This site on 8-oxo-dGTP diphosphatase offers a binder little plain hydrophobic surface. Small nonpolar patches on its strands and loops lie among acidic and basic side chains, so a binder has to cover the patches while pairing the neighbouring charges or leaving them in water. The starting design was a helical minibinder of 89 residues that faced the site with its first two helices. Computation, not experiment, underlies every structure and every effect on binding described here.

Target sequence: MPEPESSEHGLTLVGIGIIQRADQFLIRVRPEGTVYAGYWEFPGGKCEPGETPEQTTARECLEETGLEVAVRKPRRVIEHVYPHGRVKLFFFDCTPIDLVVEPAAEHGCRWVKAEELRLYRFPEANEVIIEQLVAETDDSSDRDEFD

Starting binder: MDPISEARIAFFDYEFDTVGELGITDPKDLRALAKIRKAMVKLIWKYQKLAQESGGKLSKKQEAEFLAEAGAVGQELADLFKEIEEAQQ

Predicted starting complex, target first:
């Protein structure tokens, strides 16, 4: 996630949508000309004035994927402190409003199973989310297998 | 947590979990679910706006109205799930 421009007190709020359809999650490739171009991310962005993180998440998911989403429970809040400010990242579980609608092709989106997320390059800040999602699919876990 | 957020989480987590439990993949059923999801999202936006106009909090009357309307959408969802489950027998 690029370092955002922040308020005078340095707090920036970001809403991020973990869009899930069945056992798959929607990720998108970061566009050229941005920090981390060619890396993958979950859709999201800075809260606009007057937006809650939930509202931001719905707006950014629509803008960046073409999908309207229902924002469900908060999954995680991650706070990063920089010398000139702080960023709070709000991750929400989301469901597409219409499960048969596909993301628009121009957005560079891909549906990925949790166990496949590690095949994609994400900014380091996202690694805790990736590990959380992978751990939650452990109903077929190798941990429970005994020889 | 405020009553709008509580209802939002309760409704959509129930909906998500039940779609998974029933294994709903029929496009007709998915379209019916989409209508109900949209109705709930619109209801939430309506009352979020009212709360913002009232200093960030619904009045007691507004809260009662919201809960009644959210309950009606929740019942519509439950009825749809019952129909889908019965059709799977």
């Amino acid at each position: 996630m690029p370092e955002p421009e922040s308020s005078e007190h340095g707090l920036t709020l970001v809403g991020i949508g973990i869009i899930q359809r069945a056992d798959q999650f929607l990720i998108r490739v970061r566009p050229e000309g941005t920090v981390y171009a060619g890396y993958w991310e979950f859709p999201g962005g800075k809260c606009e004035p007057g937006e809650t993180p939930e509202q931001t998440t719905a707006r950014e998911c629509l803008e960046e994927t073409g999908l309207e989403v229902a924002v469900r429970k908060p999954r995680r809040v991650i706070e990063h402190v920089y010398p000139h400010g702080r960023v709070k990242l709000f991750f929400f579980d989301c469901t597409p409003i219409d499960l048969v609608v596909e993301p628009a092709a121009e957005h560079g989106c891909r549906w990925v199973k949790a166990e496949e997320l590690r095949l994609y390059r994400f900014p380091e800040a996202n690694e805790v989310i990736i590990e959380q999602l992978v751990a939650e699919t452990d109903d077929s876990s190798d941990r429970d297998e005994f020889d | 947590m405020d009553p709008i957020s509580e209802a939002r989480i309760a409704f959509f987590d129930y909906e998500f979990d039940t779609v998974g439990e029933l294994g709903i993949t029929d496009p007709k059923d998915l379209r019916a679910l989409a209508k109900i999801r949209k109705a709930m999202v619109k209801l939430i936006w309506k009352y979020q706006k009212l709360a913002q106009e009232s200093g960030g909090k619904l009045s007691k009357k507004q809260e009662a109205e919201f809960l009644a309307e959210a309950g009606a959408v929740g019942q519509e969802l439950a009825d749809l799930f019952k129909e889908i489950e019965e059709a799977q027998q």

Residues are the binder's unless marked as the target's, and the parent is the best design at the time.

## Mutant 1

F12->M + F16->H + L30->I + A34->L altered both contact helices. F12 had rested on target A70 and R72, F16 on target Q20 and R72, and L30 and A34 on the target's D98–V100 loop. Relative to the parent, predicted binding deteriorated sharply. No reliable pose emerged, perhaps because both phenyl rings covering target R72 were gone.

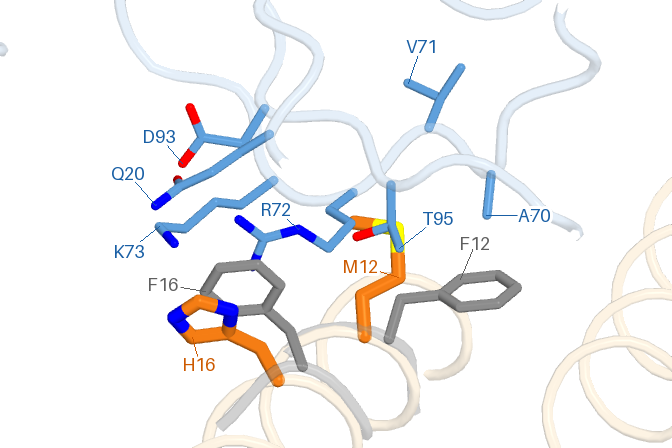
F16->H and F12->M on the parent's pose near target Q20, A70 and R72, with old side chains gray, new ones orange and target residues blue. In every panel, a dashed line is a polar contact in that particular model; some don't hold up in repeat predictions, and the text doesn't count them.

## Mutant 2

A34->W + Q52->V replaced an alanine lying against target D98 and a glutamine grazing target G50 and Q55. Following these mutations, the binder was predicted to bind far less tightly. Its placement became uncertain, and tryptophan may not fit where a methyl group had.

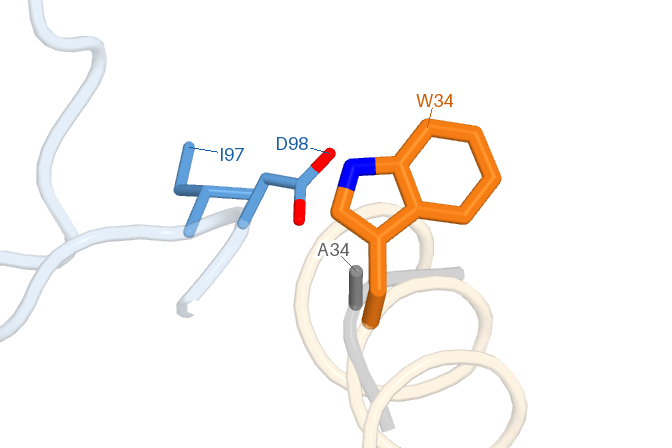
A34->W beside target I97 and D98.

## Mutant 3

I9->L + F16->Y + L30->M + Q48->I changed, respectively, contacts with target K73 and P74, Q20 and R72, L99 and V100, and Q55. They rendered the modelled binder much less sticky toward the target. Three mutations were conservative and one removed a hydrogen bond, but without a dependable structure none could be singled out.

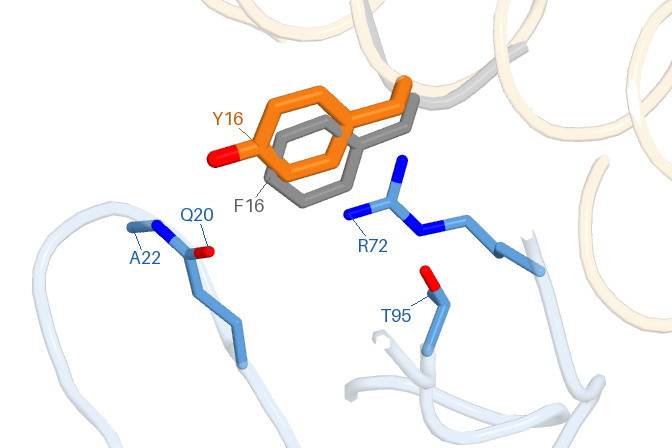
F16->Y on the parent's pose near target Q20 and R72.

## Mutant 4

Q48->S + E76->Q shortened the hydrogen-bond partner of target Q55 and neutralized a helix 3 residue with no steady target contact. Predicted binding improved, and this mutant became the parent. S48 only brushed target Q55 and Q76 stayed off the interface, so the contacts did not explain the gain.

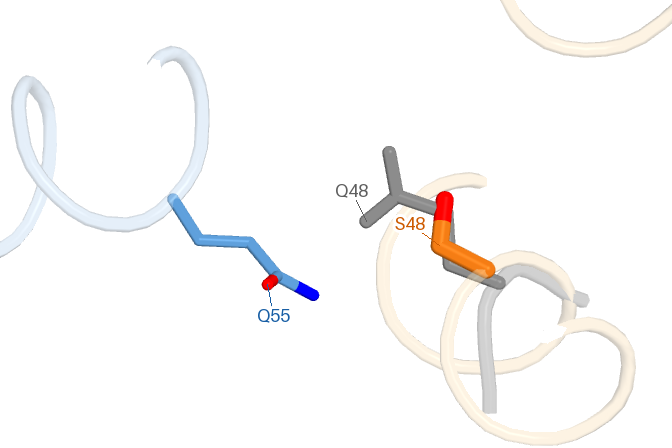
Q48->S beside target Q55.

## Mutant 5

A34->N + R37->F + V41->L + Q52->A reworked helix 2. A34 had touched target D98, and V41 target A70 and I97. R37 had hydrogen-bonded to the target's I97 backbone, and Q52 to target G50 and Q55. The binder was then expected to bind far less tightly. It found no clear placement, possibly through lost hydrogen bonds or crowding at position 34.

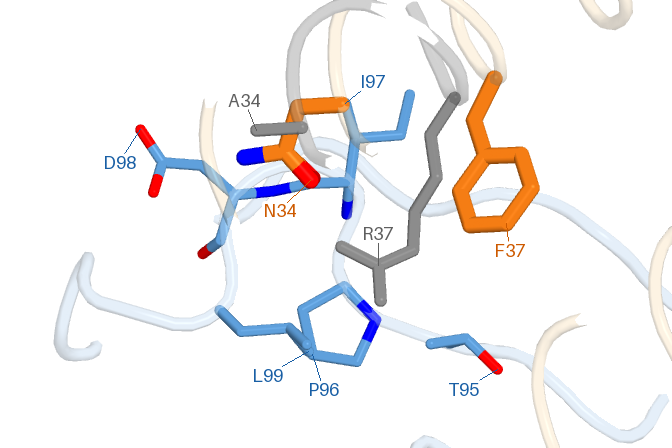
R37->F and A34->N near target T95, I97, D98 and L99.

## Mutant 6

A34->I + R37->M + W45->T + S48->Y changed two residues along the target's T95–L99 stretch and two at target Q55, which W45 had leaned on and S48 had grazed. These made the binder much less sticky in the prediction. No trustworthy complex formed, and the branched I34 was one plausible obstacle.

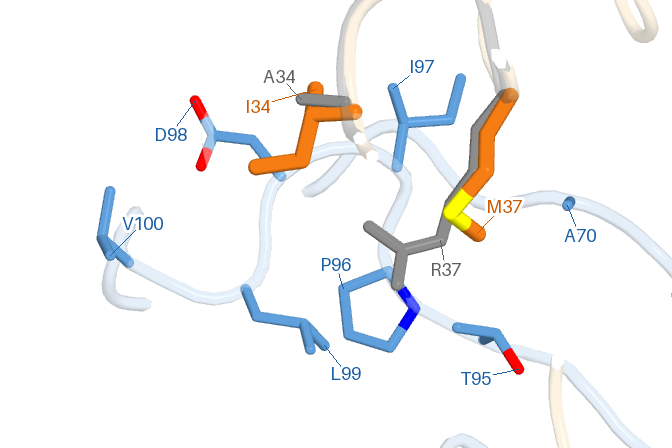
R37->M and A34->I on the parent's pose near target I97, D98 and L99.

## Mutant 7

R8->Y + A34->S + R37->F + K38->E replaced three positive residues and the alanine at target D98. R8 had paired with target E54, K38 with target E68, and both arginines had hydrogen-bonded to target backbone. Computed binding deteriorated greatly. The pose was unresolved, and the more negative binder probably suited these acidic neighbours poorly.

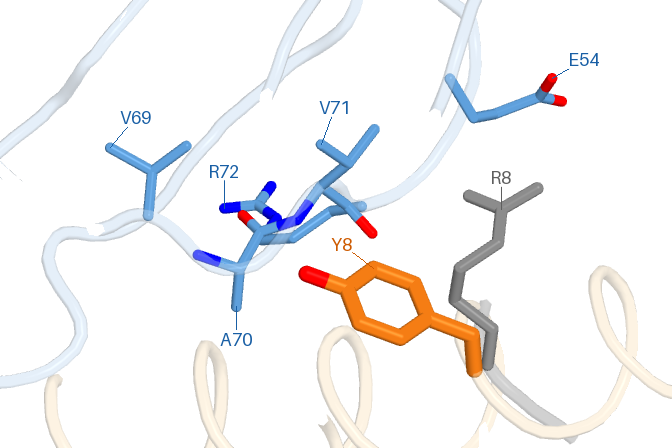
R8->Y on the parent's pose near target E54, V71 and R72.

## Mutant 8

D13->Y + L30->V replaced the salt-bridge partner of target R72 and K73 and a leucine skimming target L99 and V100. Afterwards, the binder was predicted to bind less tightly. It sat differently, with Y13 against target I16, L89, F91 and A125 and hydrogen-bonded to target N126, while V30 made no lasting contact. Trading a charge for a ring may have favored this more hydrophobic patch.

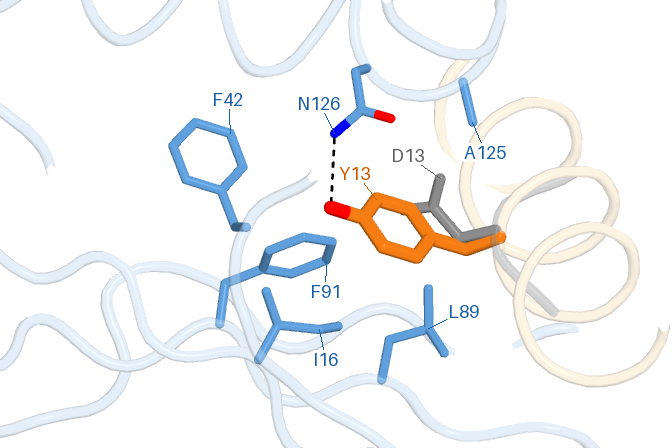
D13->Y near target I16, L89, F91 and N126, with the parent laid onto the mutant's pose.

## Mutant 9

F12->Y + A34->N + R37->F + V41->L altered the ring on target A70 and R72 and three residues around target I97 and D98. They left the modelled binder far less sticky, without a credible pose. Three mutations were shared with mutant 5, so the tyrosine hydroxyl need not have been responsible.

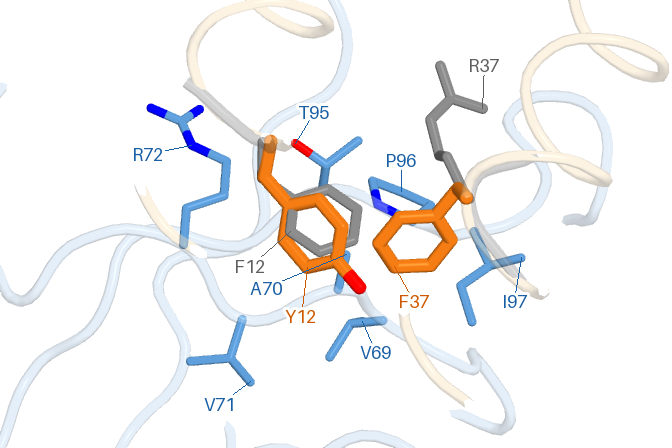
R37->F and F12->Y on the parent's pose near target A70, R72 and I97.

## Mutant 10

F16->E + K38->I replaced the ring on target Q20 and R72 and the lysine paired with target E68. Relative to the parent, predicted binding fell steeply, and no convincing complex appeared. Glutamate could in principle pair with target R72, but it probably could not replace a ring's broad packing.

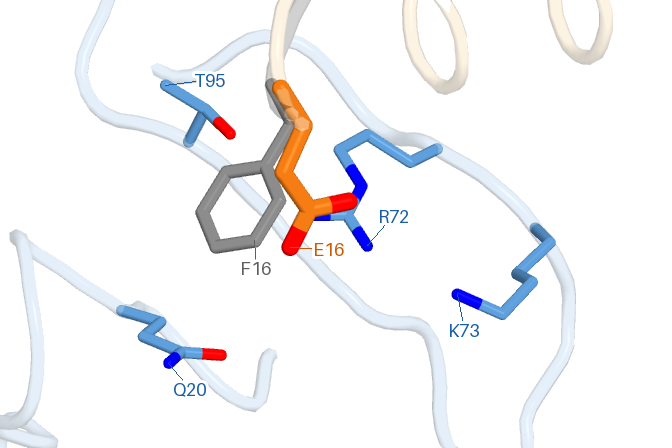
F16->E on the parent's pose near target Q20 and R72.

## Mutant 11

R8->K + F12->V + A34->I changed the residues meeting target E54, A70–R72 and D98. Following this, the binder was expected to hold far less tightly, and it could not be placed reliably. Lysine keeps the charge but lacks arginine's forked guanidinium, which may be needed to reach target E54 and the backbone together.

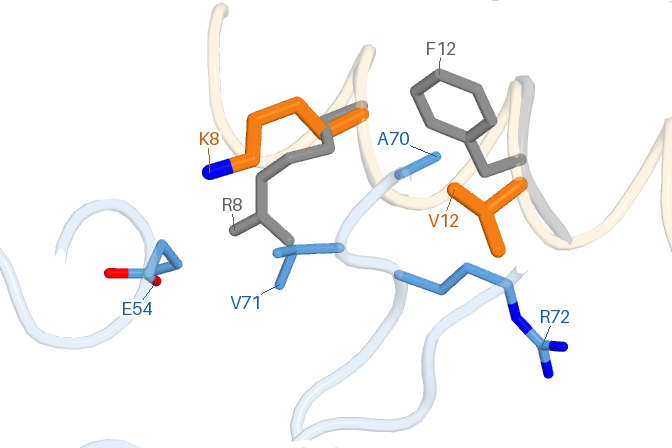
R8->K and F12->V on the parent's pose near target E54, A70 and R72.

## Mutant 12

R8->Y + F12->Y + A34->L + V41->I changed the same three contacts plus the valine on target A70 and I97. The set rendered the binder much less sticky in the model. With the pose uncertain, the lost salt bridge and the added bulk were both plausible causes.

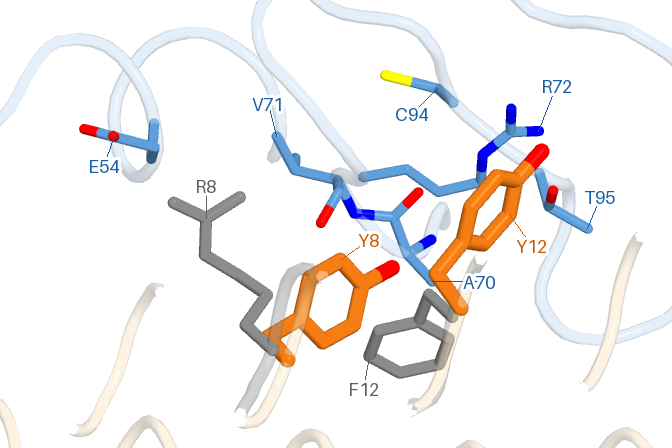
R8->Y and F12->Y on the parent's pose near target E54, A70 and R72.

## Mutant 13

R37->G + Q52->N + G74->A spanned helices 2 and 3. R37 had lain along target T95, I97 and L99 and bonded to the backbone there, Q52 had bonded to target G50 and Q55, and G74 had no steady contact. Predicted binding improved, making this the new parent.

G37 scarcely reached target I97, and N52 and A74 made no consistent contact. I9 lost target P74, D13 its packing against target K73, and K38 its salt bridge, while F12 gained target I97. Removing the long arginine may have let the helices settle differently, although the contacts explained the gain poorly.

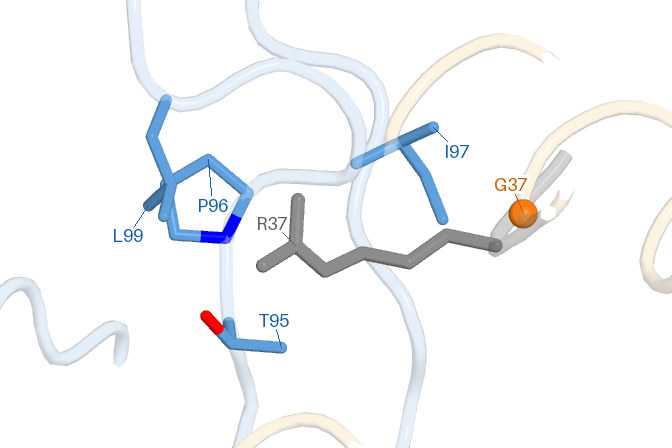
R37->G near target T95, I97 and L99.

## Mutant 14

R8->K + F12->M + A34->V replaced the arginine bridging target E54 and V71, the ring on target A70, R72 and I97, and the alanine on target D98. The binder was then predicted to bind far less tightly. It had no well-defined pose, suggesting that keeping charge and hydrophobicity was not enough without the original shapes.

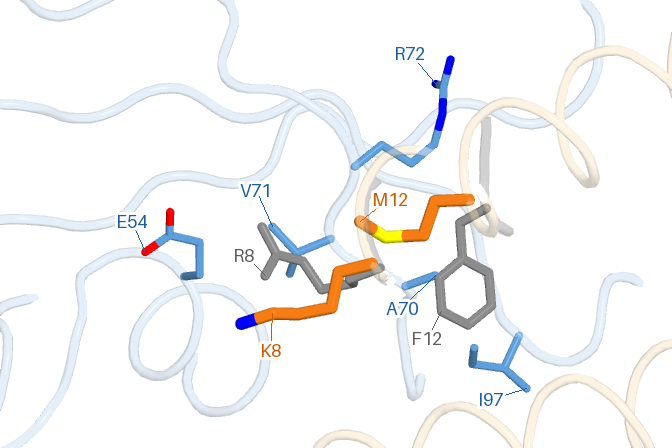
F12->M and R8->K on the parent's pose near target E54, R72 and I97.

## Mutant 15

R8->Y + D13->W + R31->D changed the salt-bridge partners of target E54, of target R72 and K73, and of target D98. This made the modelled binder far less sticky. It moved, putting Y8 on target E124 and A125 and W13 on target I16, L89, F91 and N126, with D31 unengaged. As in mutant 8, an aromatic residue at position 13 seemed to favor the other patch.

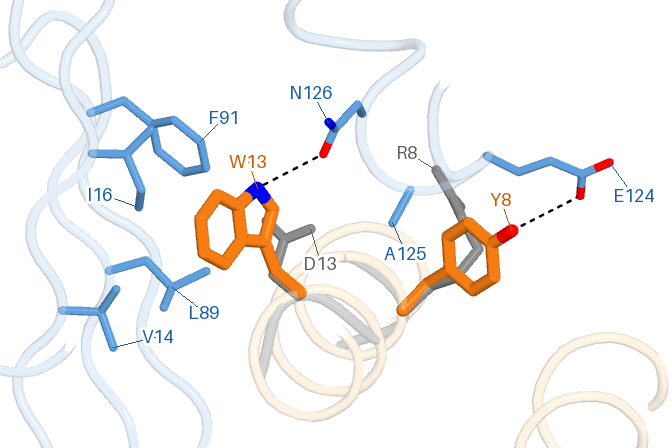
D13->W and R8->Y near target I16, F91, E124 and N126, with the parent laid onto the mutant's pose.

## Mutant 16

R8->A + F12->I shrank the residue bonded to target E54 and V71 and the one covering target A70, R72 and I97. Computed binding deteriorated severely. No dependable pose remained although helix 2 was unchanged, which suggested that at least one of these two residues anchored the binder.

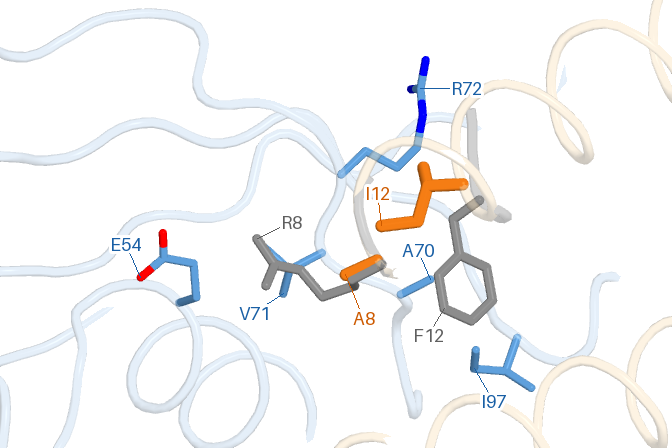
F12->I and R8->A on the parent's pose near target E54, A70 and R72.

## Mutant 17

Of the residues changed in G20->A + V41->L + S48->E + E86->K, only V41 had steadily touched the target, at its I97. Following these mutations, the binder was predicted to bind more tightly and became the parent.

L41 reached target E68 as well as I97, and E48 hydrogen-bonded to target Q55. A20 and K86 made no steady contact, though alanine may have stabilized helix 1. Wider packing and the polar contact could each have helped, but neither was isolated. Leucine had also appeared in mutants 5 and 9, so their losses probably reflected its companions or the different parent.

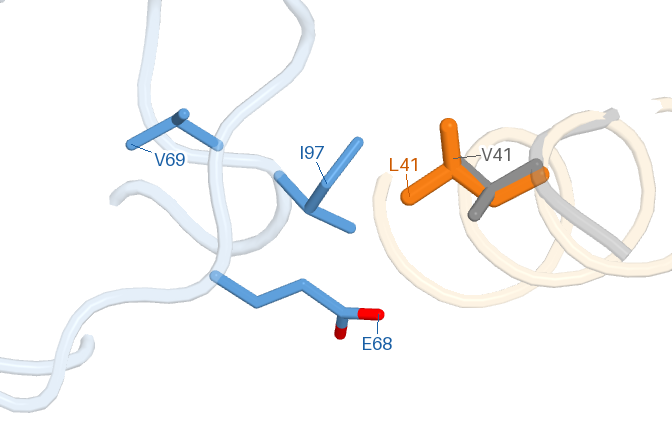
V41->L near target E68, V69 and I97.

## Mutant 18

R8->K + F16->Y + P27->L altered the partner of target E54 and V71, the ring on target Q20 and R72, and a proline just reaching target V100. They rendered the binder much less sticky in the prediction, with its position unresolved. Lysine at position 8 was again a suspect, though it was never tested alone.

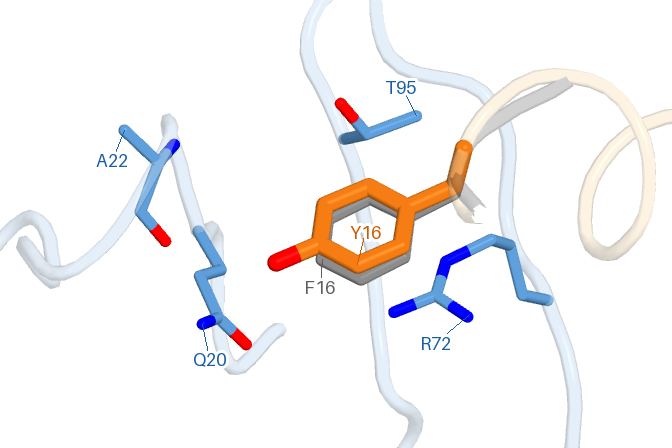
F16->Y on the parent's pose near target Q20 and R72.

## Mutant 19

I9->T + A34->L changed an isoleucine against target K73 and the alanine against target I97 and D98. Relative to the parent, predicted binding deteriorated sharply, and no reliable complex emerged. Threonine may have covered the lysine's carbon chain poorly, or leucine may have crowded the loop.

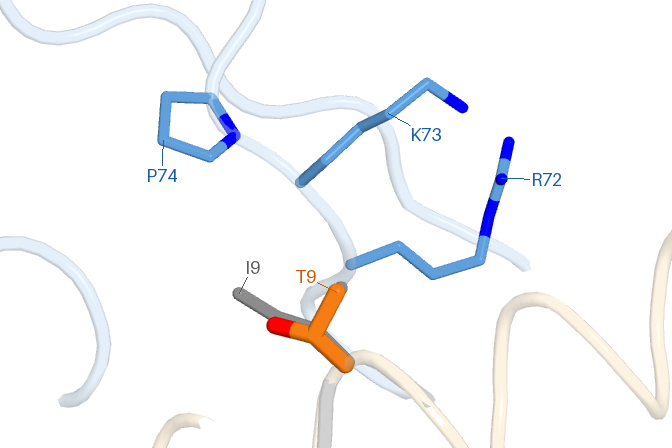
I9->T on the parent's pose near target R72, K73 and P74.

## What the predictions favor

Mutant 17 was the best design, with far better predicted binding than the start. It carried G20->A + R37->G + V41->L + Q48->E + Q52->N + G74->A + E76->Q + E86->K.

Final binder: MDPISEARIAFFDYEFDTVAELGITDPKDLRALAKIGKAMLKLIWKYEKLANESGGKLSKKQEAEFLAEAGAVAQQLADLFKEIEKAQQ

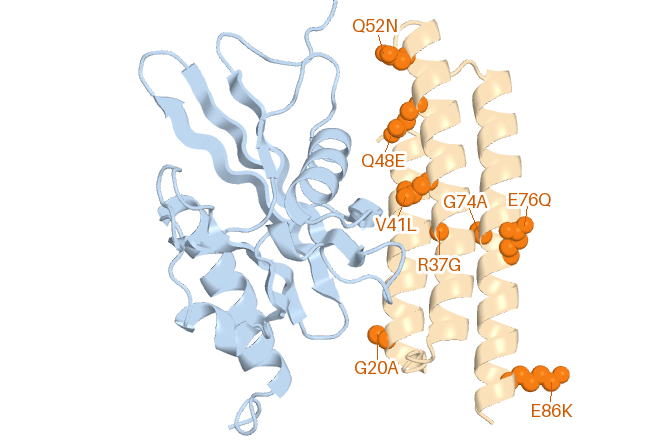
The final complex, with the target pale blue, the binder pale orange and side chains that differ from the start as orange spheres.

On helix 1, the predictions favored arginine at position 8 for target E54 and the V71 backbone, isoleucine at 9 against target K73, and aspartate at 13 for target R72 and K73. Phenylalanines at 12 and 16 both covered target R72, with F12 also reaching target A70 and I97, and F16 target Q20.

On helix 2, they favored nonpolar packing around the target's I97–V100 loop, from L30, a small A34, the side chain of K38 and L41, with glutamate at 48 to hydrogen-bond to target Q55. The hydrogen bonds of R37 and Q52 were dispensable.

They disfavored aromatic residues at 13, which accompanied a move to another patch, and every mutant that replaced R8, I9, F12, F16, L30 or A34, even conservatively. Because mutations always came in groups, none of these residues was shown to be individually essential. The safest course by these predictions is to keep them and vary positions 37, 41, 48 and 52 and those away from the interface.